Engineer: A methionine flanked by aspartates marks the site on our target, a carrier domain-containing protein from Acetobacteraceae.

The target sequence: MRPSLSAIASIIRHMLCDGSLAITADTQFADLPGWDDMDLMRIVDEAECHFDVQFNLTEFDRLATVGDLLLAAVSKQVLAAA

The starting antibody Fv: VH: QVQLQQSRAELARPGASVKMSCKASGYTFTSYAMQWVKQRPGQALEWIGYIKLKDGDTKNNQKFKDKATLTADKSSSTAYMQLSSLTSDDSAVYYCARHERDSAYWGQGTTLTVSS VL: DIVLTQSPAILSVTPGDSVSLSCRASQSVRRGLHWYQQRSHESPRLLITYISYSASGIPSRFSGNGSGTDFTLNINSVETEDFGMYFCQQSDNKPYTFGGGTKLEIK

Computed backbone of the complex, before any changes:
């Protein structure tokens, strides 16, 4: 599956059980209601499954926004296709 | 570096309430949730819940929803936990902790003794 | 709630021995499995996070592996400062839960 903002937003809404969350590329994970720092791995696990990509733990320090995750997932697919 | 300084040991009677604190210092990160954990001797640790110091967002383990109330004062970087309707089962060491991806920071613990 | 079952409850060893501690989850916790050490009268100390990632400052003799429901903490050549309690913790589902612990003691 190709990474997209809408796909990541659906993952987040499902994981936090809140279909009403307003999510954009600029959305900070820390500002999401019901989010703590350990939830990032849960979202990343779903994204890895959906987009068939893999992240290592050192990449997570740079994932502050939803857009950061989107760009990282896109970058992983581009490198795998090369 | 992050340091978590917890308030002193508490001695309380059954039915009372206590409020303990956890002051964070050295914080420079954009997101953090302060976790609270209960440790009784001979028993597994129990997650109580968290509070975000940035905006006061909380989530509690349902087991503790009527026992523990989590609050914060952002200006002093201090999280609080109030325990109500105390019983001997509440006697434990209580930790505040902050978890990051490859690091964890734990307070020194606050011992609560509930005795008649 | 996800139950984490640790075994053995007590492990008696001599310094220099290599040991493995088990943590089994009642359902898959994916990669959300962490290991802590707690020495007597101290706060927990993170050893291994997300199954196999060593926490900052942790000696290389500690390692973790496993997947899904079955996880192992390995201590290669136990040193005297390693005696104490070891807990696993899962972060895949709230409420977060901990195992009952394994006590590592001198033989």
């Amino acid at each position: 599956m190709r990474p997209s903002l809408s796909a990541i937003a659906s993952i987040i809404r499902h994981m936090l059980c809140d279909g009403s969350l307003a999510i954009t590329a600029d959305t900070q994970f820390a500002d999401l209601p019901g989010w703590d720092d350990m939830d990032l791995m849960r979202i990343v696990d779903e994204a890895e499954c959906h987009f068939d990509v893999q992240f290592n733990l050192t990449e997570f320090d740079r994932l502050a926004t939803v857009g950061d995750l989107l760009l990282a997932a896109v970058s992983k697919q581009v490198l795998a296709a090369a | 570096q992050v340091q978590l300084q917890q308030s002193r040991a508490e001695l309380a009677r059954p039915g009372a309430s206590v409020k303990m604190s956890c002051k964070a210092s050295g914080y420079t990160f954009t997101s953090y949730a302060m976790q609270w954990v209960k440790q009784r001797p001979g028993q597994a640790l129990e997650w109580i819940g968290y509070i975000k110091l940035k905006d006061g967002d909380t989530k509690n383990n349902q087991k503790f929803k009527d026992k523990a109330t989590l609050t914060a004062d952002k200006s002093s970087s201090t999280a609080y936990m109030q325990l109500s309707s105390l019983t001997s089962d509440d006697s434990a060491v209580y930790y505040c902790a902050r978890h990051e991806r490859d690091s964890a920071y734990w307070g020194q613990g606050t011992t609560l003794t509930v005795s008649s | 709630d996800i139950v984490l079952t640790q075994s053995p409850a007590i492990l008696s060893v001599t310094p220099g021995d290599s040991v493995s501690l088990s943590c089994r989850a009642s359902q898959s916790v994916r990669r959300g499995l962490h290991w802590y050490q707690q020495r007597s009268h101290e706060s927990p100390r993170l050893l291994i996070t997300y199954i196999s990632y060593s926490a900052s400052g942790i000696p290389s003799r500690f390692s973790g592996n496993g997947s899904g429901t079955d996880f192992t903490l390995n201590i290669n050549s136990v040193e005297t400062e390693d005696f104490g309690m070891y807990f696993c913790q899962q972060s895949d589902n709230k409420p977060y839960t901990f195992g009952g612990g394994t006590k590592l003691e001198i033989k």

Analyst: Numbering is sequential along each chain, so that methionine is M38. Binder residues carry VH or VL; the rest are the target's. Every structure and outcome here is computed, with no assay behind it.

Engineer: What about VL H34L with VL K94R? VL H34 lies against M38, and VL K94 forms salt bridges with D36 and D39, near R42.

Analyst: Predicted binding is far weaker. The mutant has no reliable docked arrangement, so there are no contacts to interpret, and either edit could be responsible.

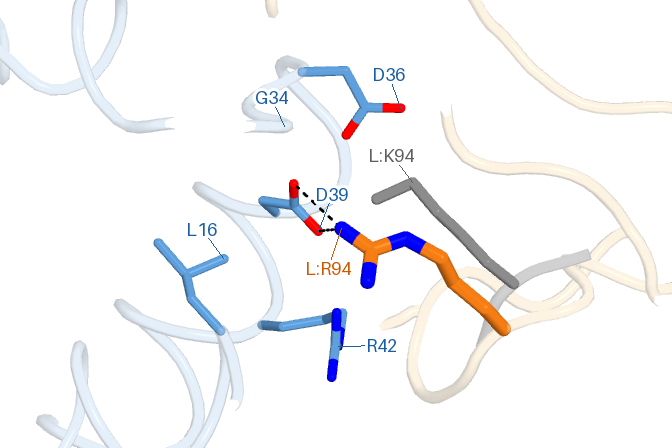
VL K94R near D36, D39 and R42, with the old side chain gray, the new one orange and target residues blue. These views use one predicted model apiece and draw its polar contacts as dashes; a bond that most other predictions lack is treated as absent in the text.

Engineer: And VH Y32R, in CDR-H1? The tyrosine only grazes D37.

Analyst: Predicted affinity is essentially unchanged. The arginine forms a salt bridge with D37, but the cost of stripping water from those charges may cancel the gain. The starting design remains the baseline.

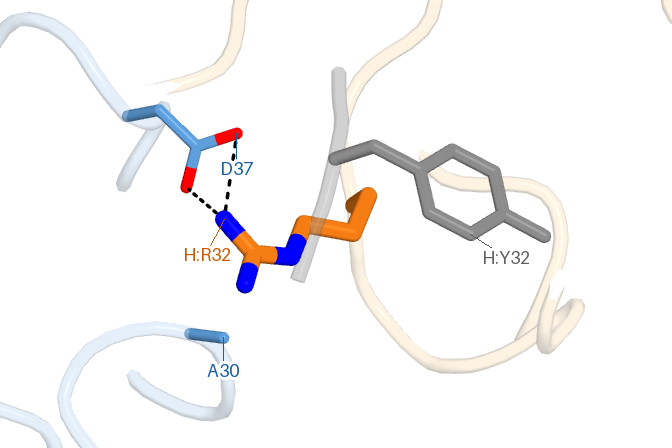
VH Y32R beside A30 and D37.

Engineer: Take VL R31H with VL Y50M. The arginine touches M41 and pairs with D45 and E48; the tyrosine rests on M41 and L57.

Analyst: That mutant comes out behind in the prediction. The histidine hydrogen-bonds to D45, while the methionine meets M41 and F60. Losing the salt bridges to this acidic helix is a plausible cause, though the edits aren't separated.

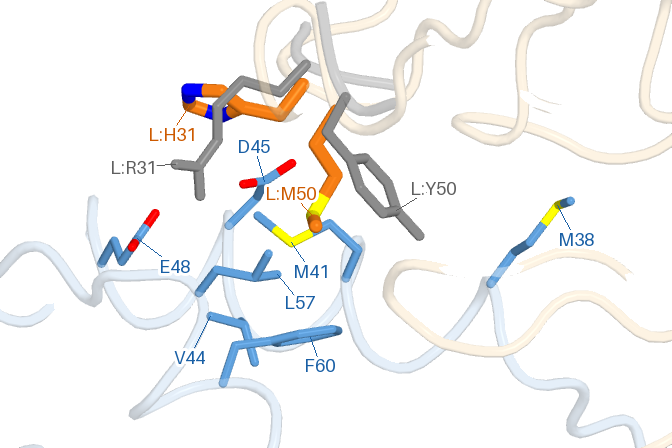
VL R31H and VL Y50M among M41, D45, E48, L57 and F60.

Engineer: What if VL R31Y replaces that same arginine, alongside VH Y50N? VH Y50 lies against D36 and hydrogen-bonds to the backbone of G34 and W35.

Analyst: It is a much poorer predicted binder, with no dependable pose. Removing a positive charge and an aromatic ring together may be too much, but their shares are unknown.

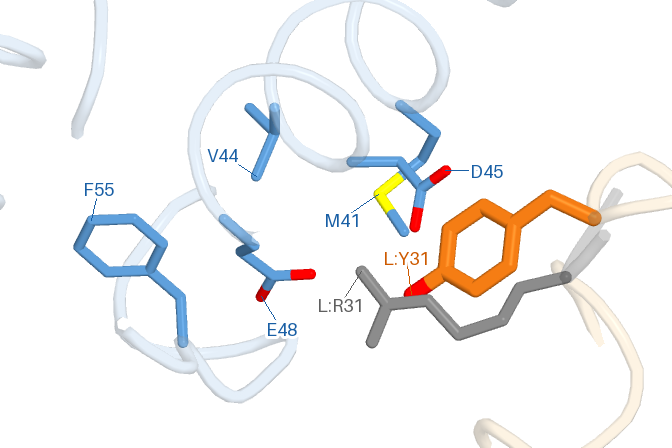
VL R31Y near M41, D45 and E48.

Engineer: How about VH Y50F alone, dropping the hydroxyl that makes those backbone bonds?

Analyst: Predicted affinity increases, and this becomes the baseline. The ring settles against G34, W35 and D36, and VH Q35 gains a hydrogen bond to D36. Apparently nonpolar packing suits this loop better than the hydroxyl does.

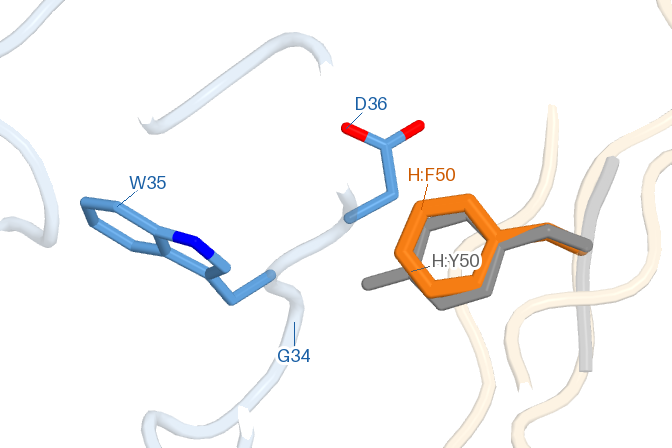
VH Y50F beside G34, W35 and D36.

Engineer: Consider VL Y53M with VL K94H. The tyrosine touches L57, and the lysine now pairs with D39, still near R42.

Analyst: The prediction is about level, so neither edit is kept. Methionine still reaches L57, and histidine hydrogen-bonds to D39. Losing the salt bridge may be offset by easing repulsion from R42.

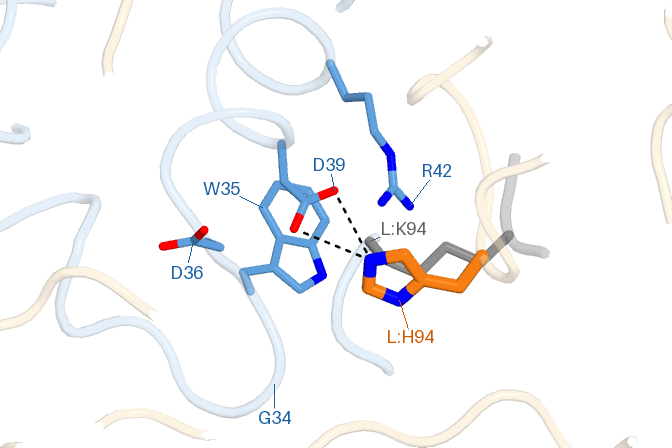
VL K94H near D36, D39 and R42.

Engineer: What of VH D57Y with VL S91G? The aspartate touches P33 and bonds to the G34 backbone; the serine sits against M38.

Analyst: The pair is expected to hurt. Tyrosine lies on P33 and G34 without the hydrogen bond, and glycine hardly reaches M38. Either loss could matter.

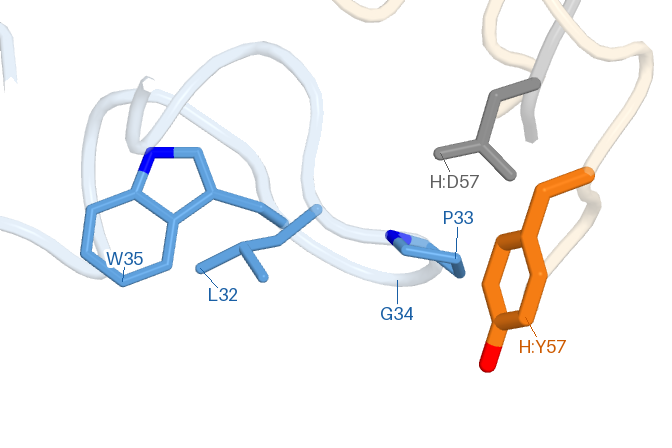
VH D57Y beside P33 and G34.

Engineer: In CDR-H3, what do VH H99F and VH D102L do? The histidine contacts M38, and the aspartate just brushes L57.

Analyst: Together they make a better predicted binder, and both join the baseline. Phenylalanine meets M38, leucine meets L57 and D61, and VH R101 adds contacts with D37, L40 and the D61 backbone. Greasy side chains probably suit M38 and L57, and removing a negative charge near an acidic surface may help. Neither edit can take the credit alone.

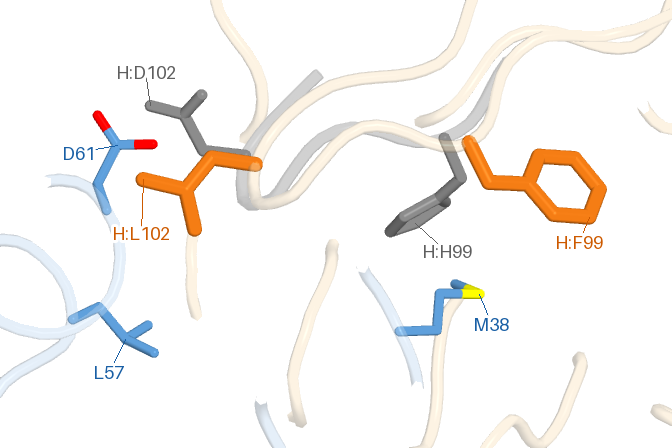
VH H99F and VH D102L with M38, L57 and D61.

Engineer: And VL D92L? That aspartate bonds to R42 through its backbone and sits near the like-charged D45.

Analyst: Predicted binding holds steady, and the baseline stands. The R42 bond survives, since it needs no particular side chain. Removing the repulsion brings no evident benefit.

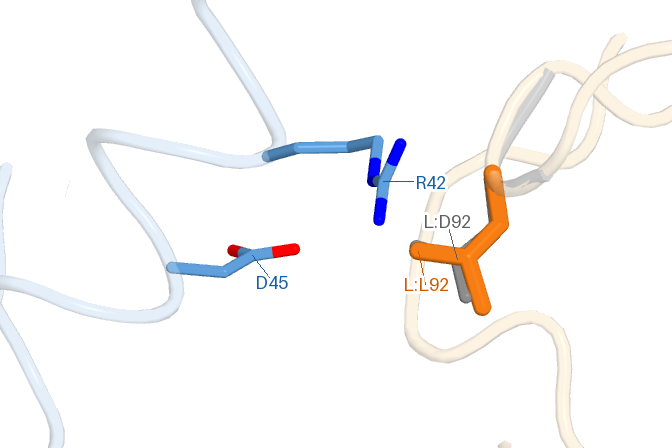
VL D92L near R42 and D45.

Engineer: What about VL Y96F, in CDR-L3? The tyrosine presses against D36 and M38 and hydrogen-bonds to D36.

Analyst: It neither gains nor loses appreciably in the prediction, and isn't kept. The ring retains its packing, while D36 loses its bonds to this position and VH Q35. Those bonds seem dispensable.

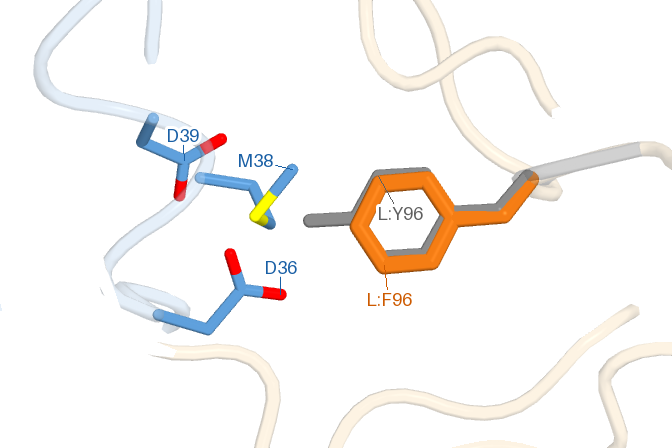
VL Y96F beside D36, M38 and D39.

Engineer: Suppose VH F50L comes with VL D92E. The phenylalanine covers G34, W35 and D36; the aspartate has its backbone bond to R42, near D45.

Analyst: This mutant comes out ahead in the prediction and becomes the baseline. Leucine touches only D36, VH A33 regains contact with D36, and VH K52 lies against G34 but loses its W35 backbone bond. Glutamate behaves like the aspartate. The smaller side chain may let the loop seat differently, but the contacts don't clearly explain the gain.

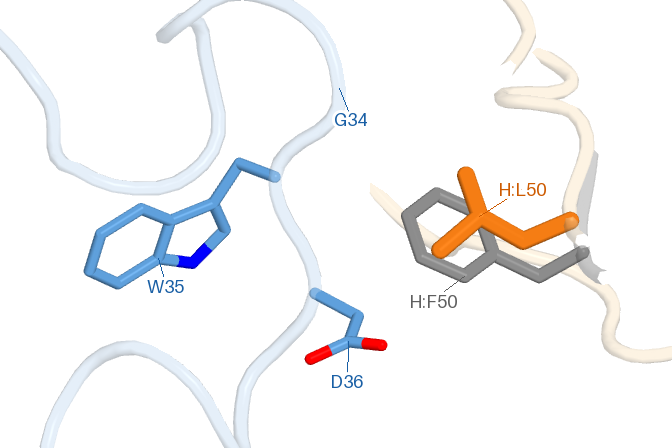
VH F50L near G34, W35 and D36.

Engineer: How do VH D55N and VH R101K fare? The aspartate makes no lasting contact. The arginine lies against D37, L40, F60 and D61, bonding to the backbone of F60, D61 and L63.

Analyst: Predicted affinity decreases. Asparagine stays clear of the target, and lysine loses the D61 and L63 bonds. Arginine's broad guanidinium can reach several carbonyls at once, so its removal is the likelier cause.

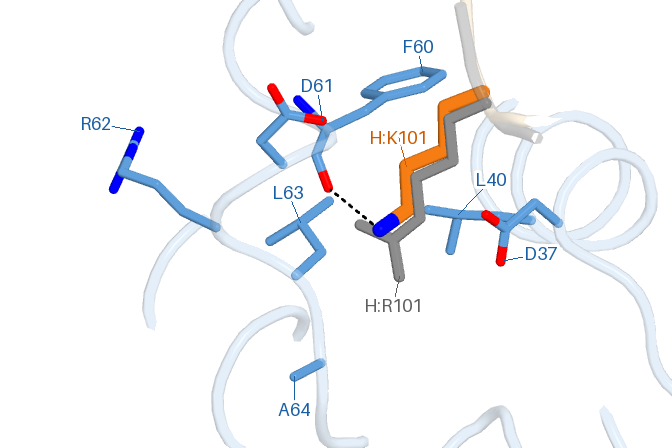
VH R101K among D37, L40, F60, D61 and L63.

Engineer: Take VH D57E with VH E100A. The aspartate bonds to the G34 backbone, and the glutamate scarcely touches D37.

Analyst: Predicted binding is weaker. The new glutamate keeps the G34 bond and adds P33, while alanine stays marginal. VH A33 loses D36, and VH R101 no longer packs against D61. That hints at shifted loops, without a clear cause.

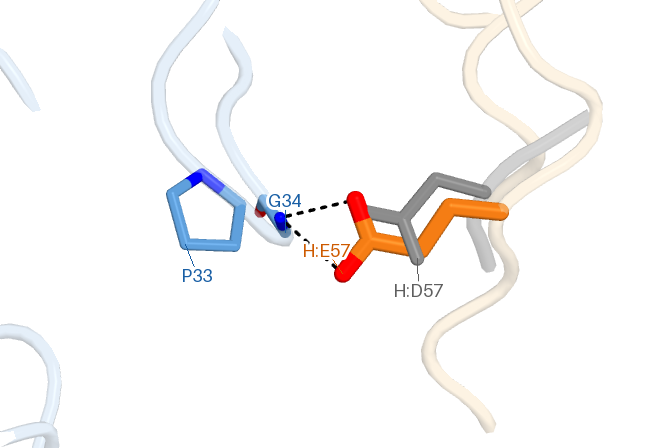
VH D57E beside P33 and G34.

Engineer: And VH D57Q, at that same G34 contact, with VH L102V? The leucine currently rests on F60 and D61.

Analyst: It is a poorer predicted binder. Glutamine keeps the G34 bond and touches P33, while valine meets L57 instead of F60 and D61. Valine may be too short, though lengthening VH D57 could also cost something.

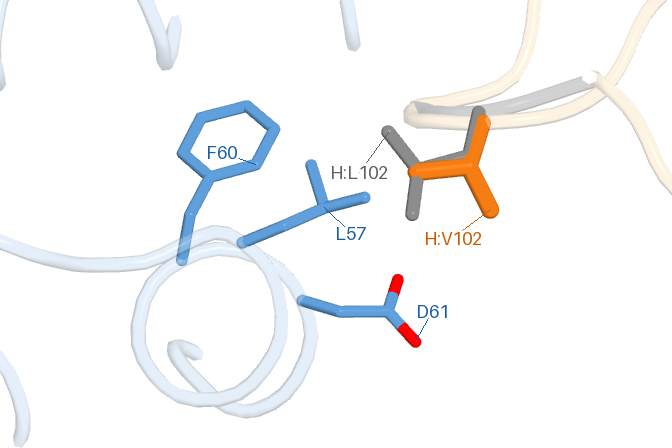
VH L102V near L57, F60 and D61.

Engineer: What about VH E100M with VL H34Y? The glutamate grazes D37, and the histidine contacts M38.

Analyst: That combination falls behind in the prediction. Both replacements keep similar contacts, and VH R101 gains a salt bridge with D37, but it and VH L102 lose hold of D61. Either edit might displace CDR-H3.

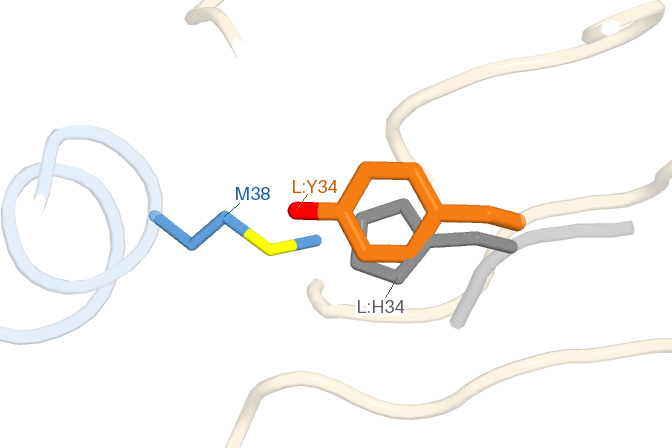
VL H34Y beside M38.

Engineer: And VL Y96V alone, replacing the tyrosine that lies on M38 and bonds to D36?

Analyst: It is expected to hurt. Valine makes no consistent contact with the target. Since phenylalanine is tolerated here, the ring's reach and packing probably matter more than the hydroxyl.

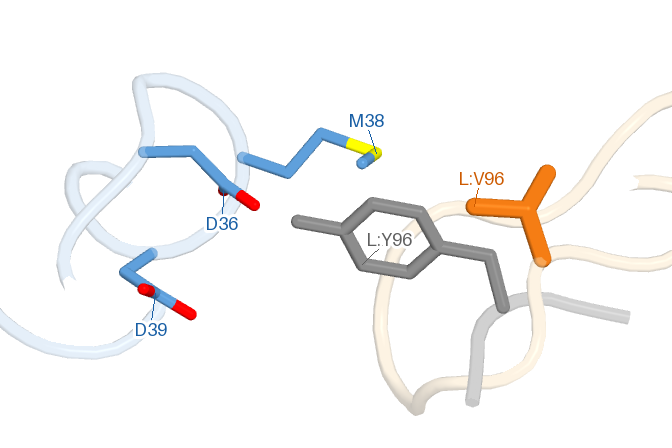
VL Y96V near D36, M38 and D39.

Engineer: In CDR-L2, what about VL Y50K with VL Y53L? VL Y50 lies on M41 and F60, and VL Y53 on L57.

Analyst: Predicted affinity decreases sharply. Lysine keeps M41 and pairs with D45 but leaves F60, and leucine loses L57. A new salt bridge apparently cannot make up for uncovering this hydrophobic patch.

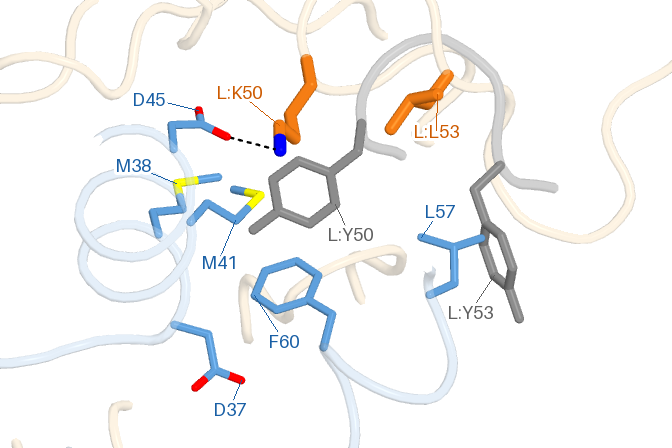
VL Y50K and VL Y53L near M41, D45, L57 and F60.

Engineer: Which design is best overall?

Analyst: The baseline carrying VH Y50L, VH H99F, VH D102L and VL D92E. Its predicted binding is far stronger than the starting design's, with a confidently modelled interface.

Its sequence: VH: QVQLQQSRAELARPGASVKMSCKASGYTFTSYAMQWVKQRPGQALEWIGLIKLKDGDTKNNQKFKDKATLTADKSSSTAYMQLSSLTSDDSAVYYCARFERLSAYWGQGTTLTVSS VL: DIVLTQSPAILSVTPGDSVSLSCRASQSVRRGLHWYQQRSHESPRLLITYISYSASGIPSRFSGNGSGTDFTLNINSVETEDFGMYFCQQSENKPYTFGGGTKLEIK

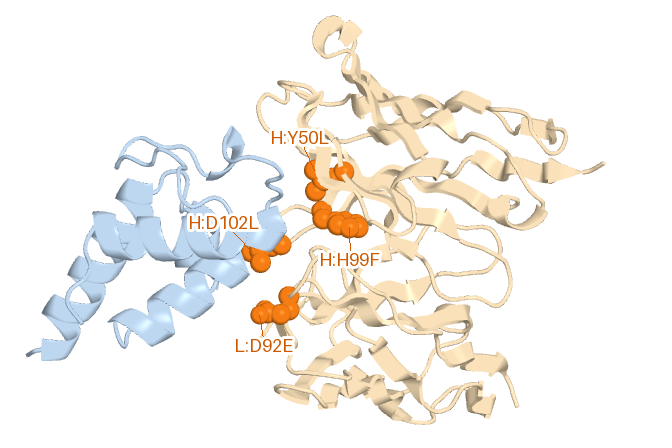
The whole final complex, with the target pale blue, the binder pale orange and side chains that differ from the start as orange spheres.

Engineer: So what does this target want from a binder?

Analyst: The predictions favor nonpolar cover for its hydrophobic residues: VH F99 and a ring at VL 96 against M38, VH L102 against F60, and VL Y50 and VL Y53 over M41, F60 and L57. Beside D36, they favor a hydrophobic side chain without a hydroxyl at VH 50.

Around that core, they favor VH R101 for the backbone of F60, D61 and L63, VL R31 for D45 and E48, and the short VH D57 for G34. VH K52, VH K54 and VL R30 add polar contacts but are never varied. VL 92 is permissive.

They argue against shrinking VL 96 or stripping the CDR-L2 rings, and for caution in replacing VL H34 or VH E100. Much of this rests on paired edits, so individual preferences remain inferences. An extra salt bridge, as VH Y32R shows, need not raise predicted affinity.